# Shaping a nanobody against ribosomal silencing factor RsfS

The target is ribosomal silencing factor RsfS from Bacilli: MTTALDVNTVLETAVKAIDGKKANNIVALDMRNVSLMADYFVIADAASNRQVQAIVTEVKDKVQAAGGEVKLIEGFQSADWVLVDLGDVIVHVFSTEQRDFYNLERLWHDAPYVDLTTLLIAD

The starting binder is a nanobody, numbered sequentially rather than by an antibody scheme: EVQLVESGGGLVQPGGSLTLSCAASGFTFDDYIMAWYRQAPGKKRELVAYIPPGGVKLYMKSVKGRFTISRDNAKNSVYLQMNSLRAEDTAVYYCAAVGHRGLLDYWGQGTLVTVSS

Predicted complex (target, then binder):
């Protein structure tokens, strides 16, 4: 019997996996009151497409190991922008140049940032 | 000078399908992220689907699996294939070009989709 993992545990697991792979500029947006796309977006970038792929693989492995479901991974082969659908959390991993081009934070400027230092402190 | 012209809206029964099209001109289409928004009566305009020049697509949760966004950069066009339509999908649908840093956003005039028995 599979029990759904709660959204806060999914978010923490994803952020810690991304940080563990030395991603740049990790942010999380609280989308709950601004969009019907998800509860949270997690956004990060990396210097190379290979590193983007490594980050995505780590997110997948760690979320699955914690009992969560990875519903979709899109864009993995090109790794310019990889979308990882974890249900109520959507992870976006970009190459650094493509993050600047897409500028997703401008699109969602009304979404509050989640305080990730609290998540990392709970080591 | 800039034009985004939507077409393909209409009246359809629940469970039916429609394809919306948006023809763009007056700007460098290949540089823009394209999107479909919708606004139901009495509600805020909200993002339905989003497609940058690459291949990654983002969808509103309630339309995943039912709607497909696509773009044809050679024809300066963006499309929304809407399947398994529900009454809650009734809205005016707008094509949008999302400006990146230093560029303006552009909007179409909208096309009405009505899903009714």
């Amino acid at each position: 019997m599979t029990t759904a993992l709660d959204v806060n545990t999914v978010l923490e697991t994803a952020v810690k996996a991304i940080d563990g792979k030395k991603a740049n500029n990790i942010v999380a947006l609280d989308m709950r009151n601004v969009s019907l796309m998800a509860d949270y977006f997690v956004i990060a970038d990396a210097a190379s497409n290979r590193q983007v792929q490594a980050i995505v693989t780590e997110v997948k492995d760690k979320v699955q190991a914690a009992g969560g479901e990875v519903k979709l991974i899109e864009g993995f082969q090109s790794a310019d922008w990889v979308l990882v659908d974890l249900g109520d959390v959507i992870v976006h991993v970009f190459s650094t140049e493509q993050r600047d081009f897409y500028n997703l934070e401008r699109l969602w400027h009304d979404a509050p940032y989640v305080d990730l230092t609290t998540l990392l402190i709970a080591d | 000078e800039v034009q985004l012209v939507e077409s393909g809206g209409g009246l359809v029964q629940p469970g039916g399908s429609l394809t919306l099209s948006c023809a763009a001109s007056g700007f460098t289409f290949d540089d823009y992220i394209m999107a479909w928004y919708r606004q139901a009566p009495g509600k805020k305009r909200e993002l339905v689907a989003y497609i940058p020049p690459g291949g990654v697509k983002l969808y509103m949760k309630s339309v995943k699996g039912r709607f497909t966004i696509s773009r044809d950069n050679a024809k300066n066009s963006v499309y929304l294939q809407m399947n398994s339509l529900r009454a809650e999908d009734t809205a005016v649908y707008y094509c949008a070009a999302v400006g990146h840093r230093g560029l303006l956003d552009y909007w179409g005039q909208g096309t009405l989709v009505t899903v009714s028995s």

All structures and binding changes described here are computed predictions, not measurements.

## CDR2 and the target's hydrophobic face

Is leucine in place of Gly54 predicted to make the nanobody a weaker binder? Yes, far weaker, and the starting design remains the running best. The glycine, in CDR2, has no consistent contact with the target, and with leucine the binder cannot be placed reliably. Contacts do not explain this, though the loop may need glycine's small size or backbone freedom.

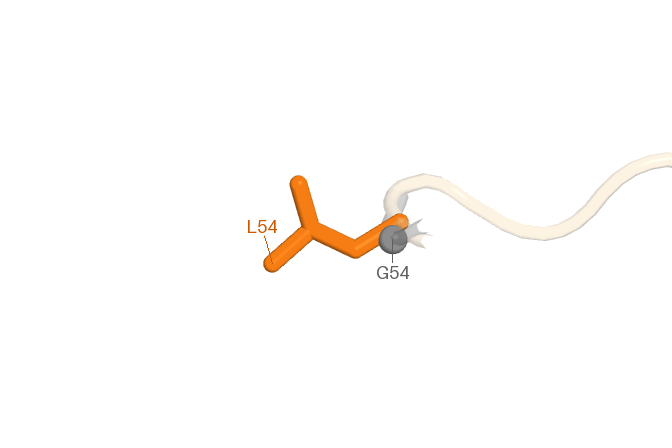
Leucine in place of binder Gly54, old residue gray and new orange, with no target residue (blue in close-ups) near enough to draw. Dashes in these pictures mark polar contacts in a single prediction; the text counts only contacts that most of the models share.

How do valine in place of Leu58 and isoleucine in place of Val98 affect the modelled bound state? It is greatly destabilised, and both are dropped. Binder Leu58 in CDR2 nestles among target Met37, Phe41, Leu83 and Ile90, while binder Val98 in CDR3 meets target Leu107. Both replacements are hydrophobic, but the resulting pose is too uncertain to show what either does.

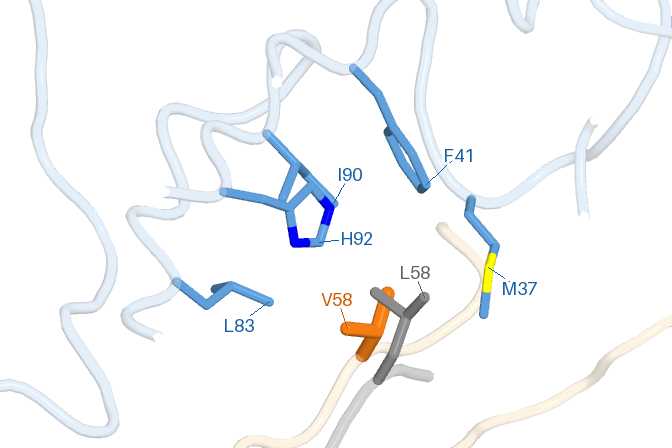
Valine in place of binder Leu58, with target Met37, Phe41, Leu83 and Ile90.

What binding is expected from phenylalanine in place of Tyr50, relative to the running best? Likely improved, and the mutation is kept. In CDR2, the tyrosine rests against target Trp81, whereas phenylalanine also reaches target Leu104, Leu107 and Trp108. The rings differ only by a hydroxyl, which suggests that this greasy patch prefers a wholly nonpolar partner. Binder Lys57 also gains a salt bridge to target Glu74.

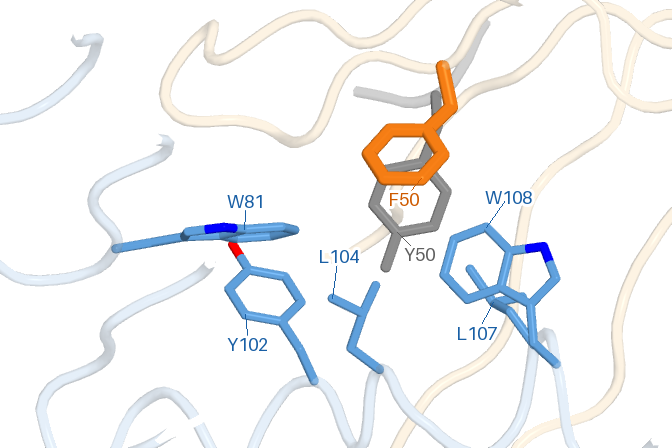
Phenylalanine in place of binder Tyr50, with target Trp81, Leu104, Leu107 and Trp108.

Is tyrosine in place of Pro52 a predicted gain, loss or wash? A loss, so proline stays. Either residue at this CDR2 position lies against target Trp81, but with tyrosine, binder Ile33 loses its own contact with that ring. The bulkier side chain finds no new partner and may crowd its neighbours or loosen a loop that proline stiffens.

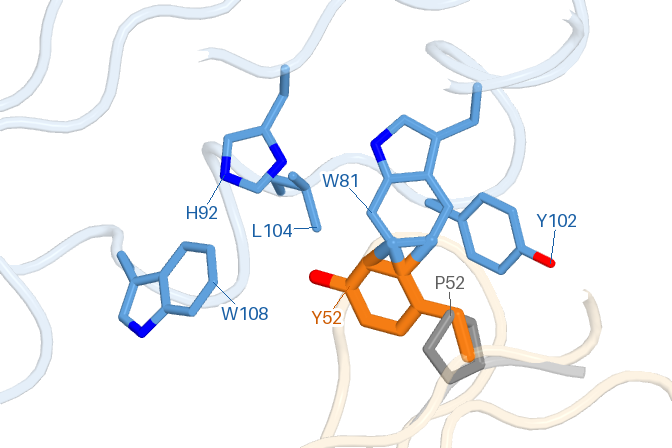
Tyrosine in place of binder Pro52, with target Trp81, His92 and Tyr102.

## The loops around target Phe101, Tyr102 and Arg106

Do tyrosine in place of Pro53 and isoleucine in place of His100 weaken predicted binding? Yes, greatly, and neither is kept. Binder Pro53 in CDR2 sits against target Tyr102, which the larger tyrosine only grazes. In CDR3, isoleucine preserves histidine's contacts with target Phe101 and Tyr102. Nearby packing rearranges, and binder Val56 and Lys57 lose their packing and salt bridge with target Glu74. A distorted CDR2 is plausible, but neither mutation is tested alone.

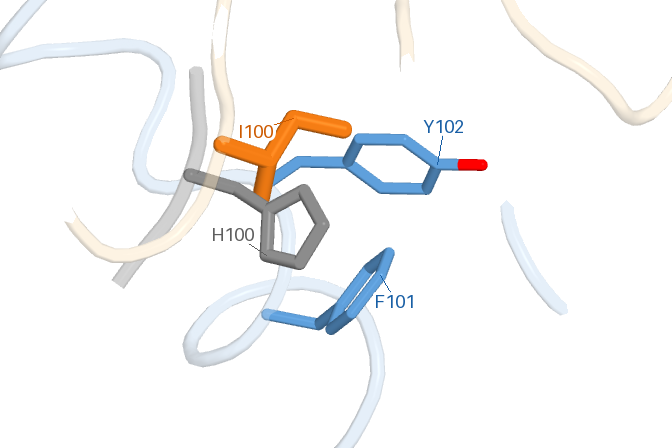
Isoleucine in place of binder His100, with target Phe101 and Tyr102.

What happens to the modelled complex with arginine in place of Gly55 and tyrosine in place of Arg101? It is destabilised, so the running best stands. Like the glycine, the new CDR2 arginine only brushes target Glu74. In CDR3, binder position 101 trades packing against target Phe101 for a backbone hydrogen bond to it. Other contacts appear, but binder Lys57 loses its salt bridge to target Glu74, and binder Gly99 and Asp105 lose their polar links to target Arg106. These losses may outweigh the gains.

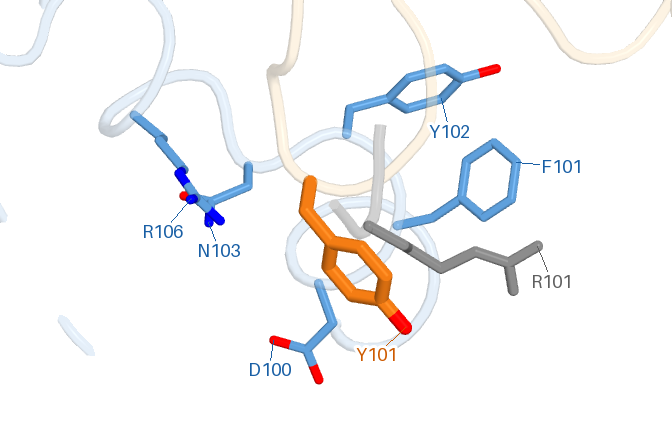
Tyrosine in place of binder Arg101, with target Phe101, Tyr102 and Arg106.

How should binding compare with the running best given valine in place of Ile33 and glutamate in place of Gly99? It is expected to be impaired, and both are discarded. Binder Ile33 in CDR1 spans target Trp81 and Tyr102, while the shorter valine reaches only Tyr102. In CDR3, glutamate gives up glycine's backbone hydrogen bond to target Arg106 and finds no lasting partner. Either loss could matter.

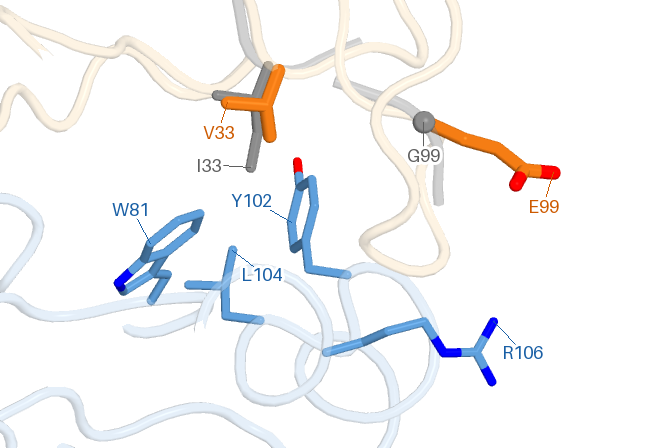
Valine and glutamate in place of binder Ile33 and Gly99, with target Trp81, Tyr102 and Arg106.

Are arginine in place of Asp31 and aspartate in place of Gly99 a gain, loss or wash? A predicted wash, and neither is adopted. Binder position 31 in CDR1 skims target Phe101 either way. Target Arg106 loses its hydrogen bond to binder position 99 and its salt bridge to binder Asp105, but gains contact with binder Leu103. Those polar links seem replaceable here, hinting that shortening Ile33 matters in the previous round.

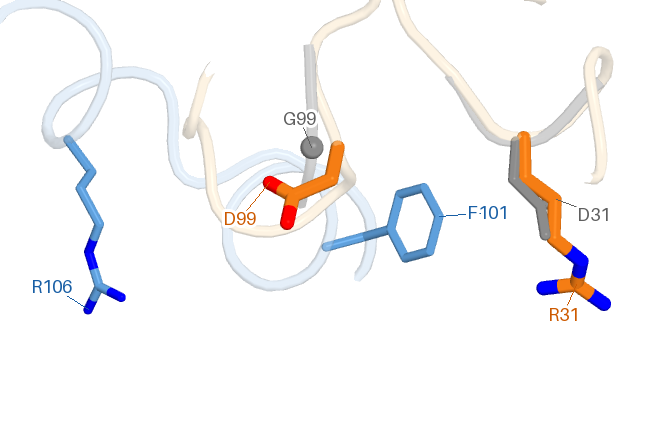
Arginine and aspartate in place of binder Asp31 and Gly99, with target Phe101 and Arg106.

## Across the target's strands and helices, from Glu74 to Trp108

Do histidine in place of Lys57 and leucine in place of Val98 make a weaker binder? No, a stronger one is predicted, and both are carried forward. In CDR2, histidine keeps the backbone hydrogen bond to target Glu74 and exchanges lysine's salt bridge for hydrogen bonding and close packing with that residue. In CDR3, leucine meets target Leu107 as valine does, and elsewhere binder Val56 gains contact with target Trp81. A snugger fit at either site could account for the gain.

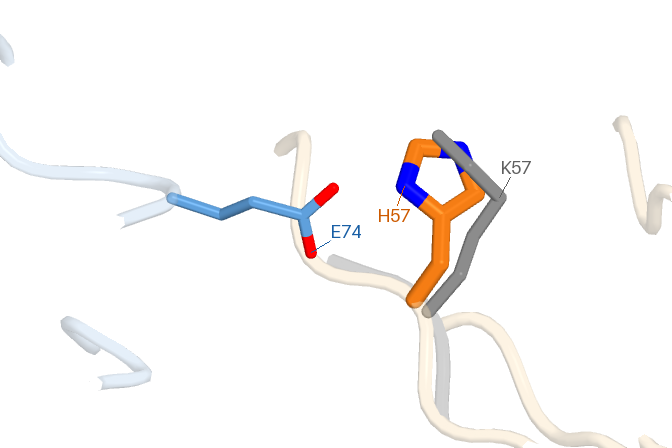
Histidine in place of binder Lys57, with target Glu74.

How does the modelled bound state respond to tyrosine in place of Phe50 and valine in place of Leu98? It is strongly destabilised, so both reversions are rejected. Tyrosine touches target Met37 and Trp81 but lets go of target Leu104 and Trp108, while valine still meets target Leu107. This fits the earlier preference for a ring without a hydroxyl, although the smaller valine may contribute.

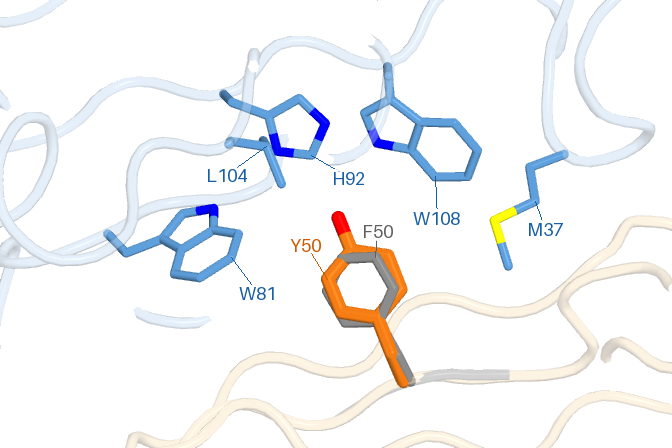
Tyrosine in place of binder Phe50, with target Met37, Trp81, Leu104 and Trp108.

What is the binding forecast for lysine in place of His57 and tyrosine in place of Arg101? Likely impaired, leaving the running best unchanged. Lysine restores the salt bridge to target Glu74 at the expense of histidine's packing and additional hydrogen bond. Tyrosine only skims target Asp100 and Phe101, whereas arginine rests against Phe101. Both sites appear to fit more loosely, so the cost cannot be assigned to one.

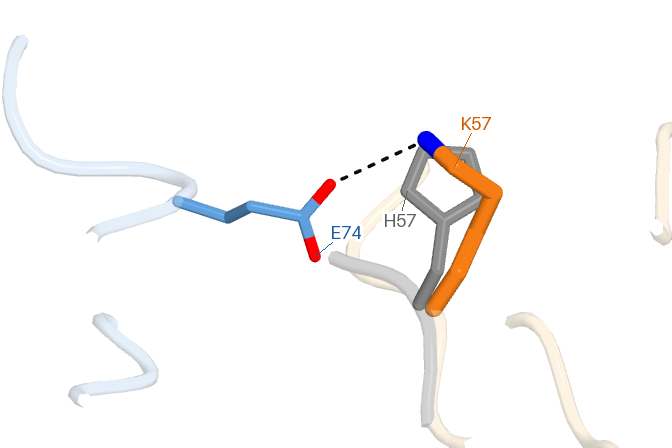
Lysine in place of binder His57, with target Glu74.

Is aspartate in place of Gly102 a computed gain, loss or wash? A wash, and glycine stays. Neither residue at this CDR3 position engages the target consistently. Binder His100 picks up a hydrogen bond to the backbone of target Phe101 without evident benefit. The added charge is probably tolerated because it lies outside the contact surface.

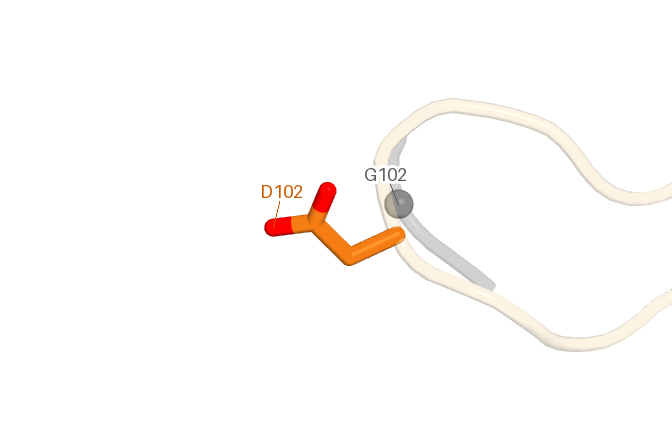
Aspartate in place of binder Gly102, with no target residue near enough to draw.

Are tyrosine in place of Phe50 and valine in place of Leu58 expected to weaken binding? Yes, by a wide margin, and the pair is dropped. Tyrosine again gains target Met37 and loses target Trp108, though it retains target Trp81 and Leu104. Valine holds target Met37 and Leu83 but falls short of Phe41 and Ile90. A more polar ring combined with a shorter side chain may cover this hydrophobic surface poorly.

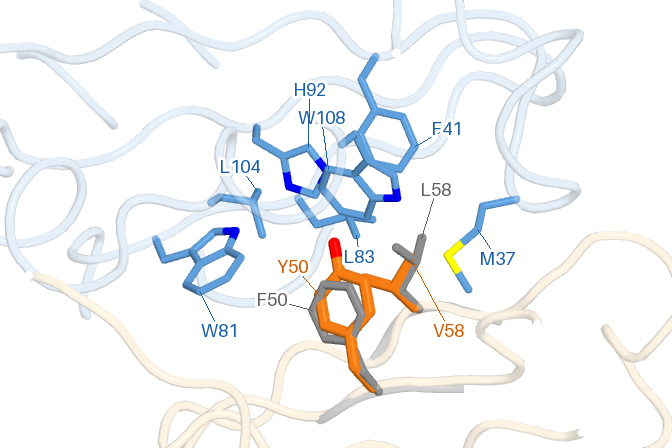
Tyrosine and valine in place of binder Phe50 and Leu58, with target Met37, Phe41, Trp81, Leu83 and Trp108.

What do valine in place of Leu58 and proline in place of His100 do to the modelled bound state? They stabilise it, and both join the running best. Valine again keeps only target Met37 and Leu83, while binder Phe50 now reaches Met37 too. Proline lies against target Phe101 as histidine does, and neighbouring binder Arg101 gains hydrogen bonds to target Asn103 and the backbone of target Asp100. Proline may set CDR3 in a favorable shape, but neither mutation is isolated, and valine's earlier showings suggest that its value depends on context.

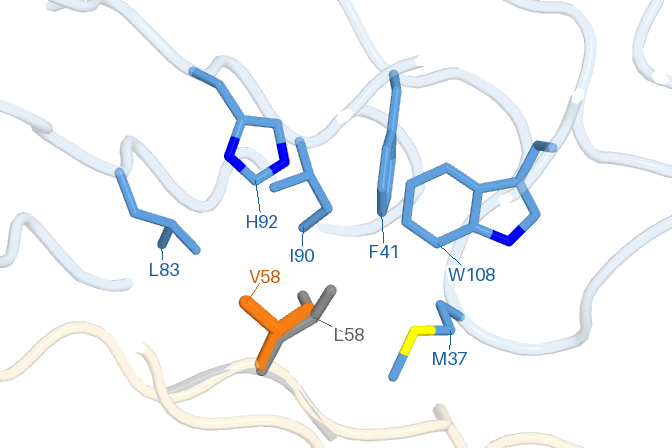
Valine in place of binder Leu58, with target Met37, Phe41, Leu83 and Ile90.

## CDR2 and CDR3 at the target surface

Relative to the running best, what binding is expected with valine in place of Pro53 and tryptophan in place of Gly99? Likely much impaired, so neither is retained. Valine makes only glancing contact with proline's partner, target Tyr102. Tryptophan keeps the backbone hydrogen bond to target Arg106, but its ring adds no contact. Despite some new packing nearby, binder Asp31, Ile33 and Val56 lose target Phe101, Trp81 and Glu74 respectively, suggesting that the loops seat differently.

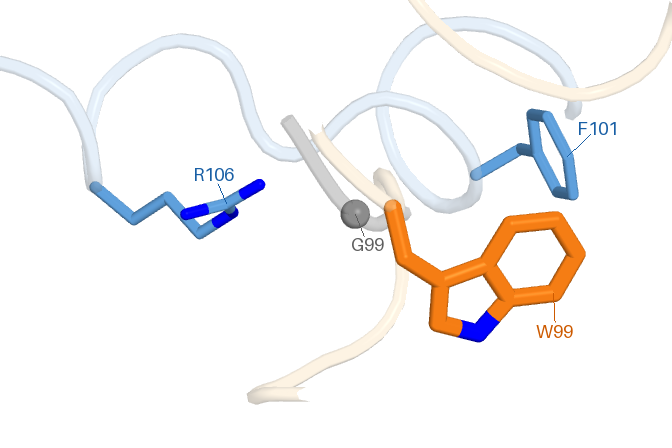
Tryptophan in place of binder Gly99, with target Phe101 and Arg106.

Do lysine in place of His57 and asparagine in place of Val58 bring a gain, loss or wash? A large predicted loss, and both are set aside. Lysine keeps only the backbone hydrogen bond to target Glu74. Where valine fits against target Met37 and Leu83, asparagine merely brushes them, along with target Trp81 and His92. A polar amide probably suits this oily patch badly, and the loss of histidine may add to the cost.

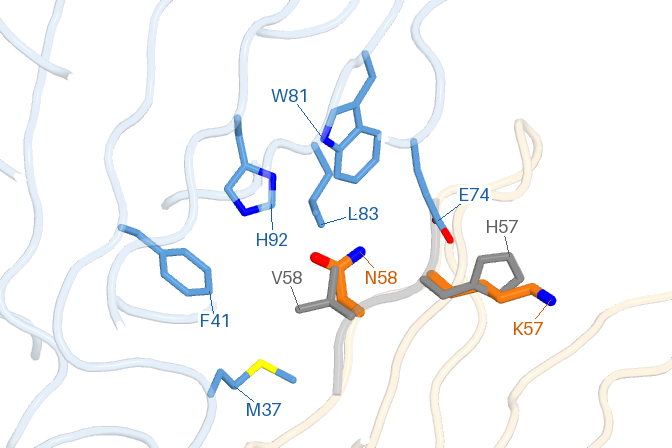
Lysine and asparagine in place of binder His57 and Val58, with target Met37, Glu74 and Leu83.

Does serine in place of Tyr59 weaken predicted binding? Yes, severely, so tyrosine stays. This CDR2 residue hardly reaches target Met37, yet with serine, which grazes target Leu72, the binder settles in a different position. Binder Phe50 loses target Leu104 and binder Asp31 loses target Phe101, while framework Glu46 and Leu47 meet target Leu36. The tyrosine may support the binder's own shape more than it grips the target.

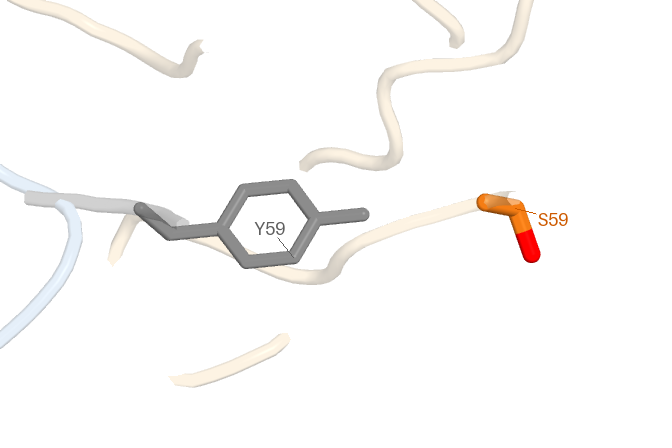
Serine in place of binder Tyr59, with the old binder laid onto the new pose and no target residue near enough to draw.

How does the modelled complex fare with glutamate in place of both Leu98 and Asp105? It is greatly destabilised, and neither CDR3 mutation is kept. Binder Glu98 still meets target Leu107, but brings a charge to a hydrophobic partner. Binder Glu105 has aspartate's charge yet loses the salt bridge to target Arg106. The hydrogen bonds from binder Gly99 to target Arg106, and from binder Arg101 to target Asp100 and Asn103, also disappear, suggesting disruption along the loop.

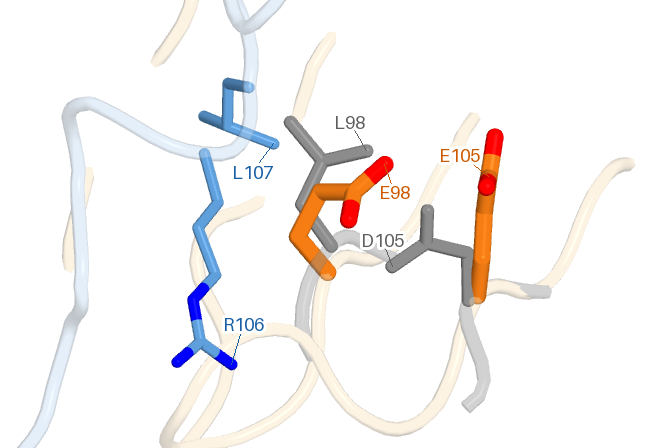
Glutamate in place of binder Leu98 and Asp105, with target Arg106 and Leu107.

## The whole interface

The overall best design carries Phe50, His57, Val58, Leu98 and Pro100. Its interface is modelled with confidence, and it is predicted to bind far better than the starting nanobody.

Its sequence is: EVQLVESGGGLVQPGGSLTLSCAASGFTFDDYIMAWYRQAPGKKRELVAFIPPGGVHVYMKSVKGRFTISRDNAKNSVYLQMNSLRAEDTAVYYCAALGPRGLLDYWGQGTLVTVSS

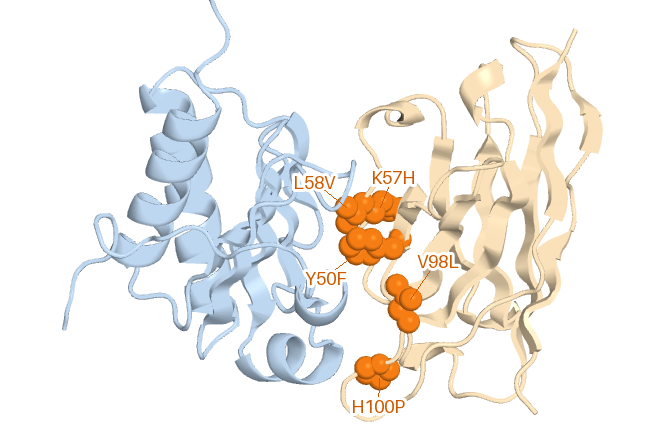
The final complex, with the target pale blue, the binder pale orange and side chains that differ from the start as orange spheres.

The predictions favor a nonpolar centre. The clearest preference, and the only gain isolated by a single mutation, is phenylalanine at binder position 50, facing target Met37, Trp81, Leu104 and Trp108. Around it, binder Ile33 spans target Trp81 and Tyr102, leucine or valine at binder position 58 covers target Met37 and Leu83 depending on context, and binder Leu98 meets target Leu107. Binder prolines 52, 53 and 100 lie against target Trp81, Tyr102 and Phe101 respectively.

Polar contacts surround this centre. The favored design pairs binder His57 with target Glu74, binder Arg101 with target Asp100, Phe101 and Asn103, and binder Gly99 and Asp105 with target Arg106. In the binder's framework, Lys61 forms salt bridges with target Asp39 and Asp88, and Lys64 with target Asp85, though neither lysine is varied.

The predictions disfavor tyrosine at binder position 50 or 52, leucine at 54 and serine at 59, the last two despite little direct contact. Paired mutations also caution, less directly, against replacing binder Pro53 or Arg101, shortening Ile33, or putting polar or charged side chains at positions 58 and 98.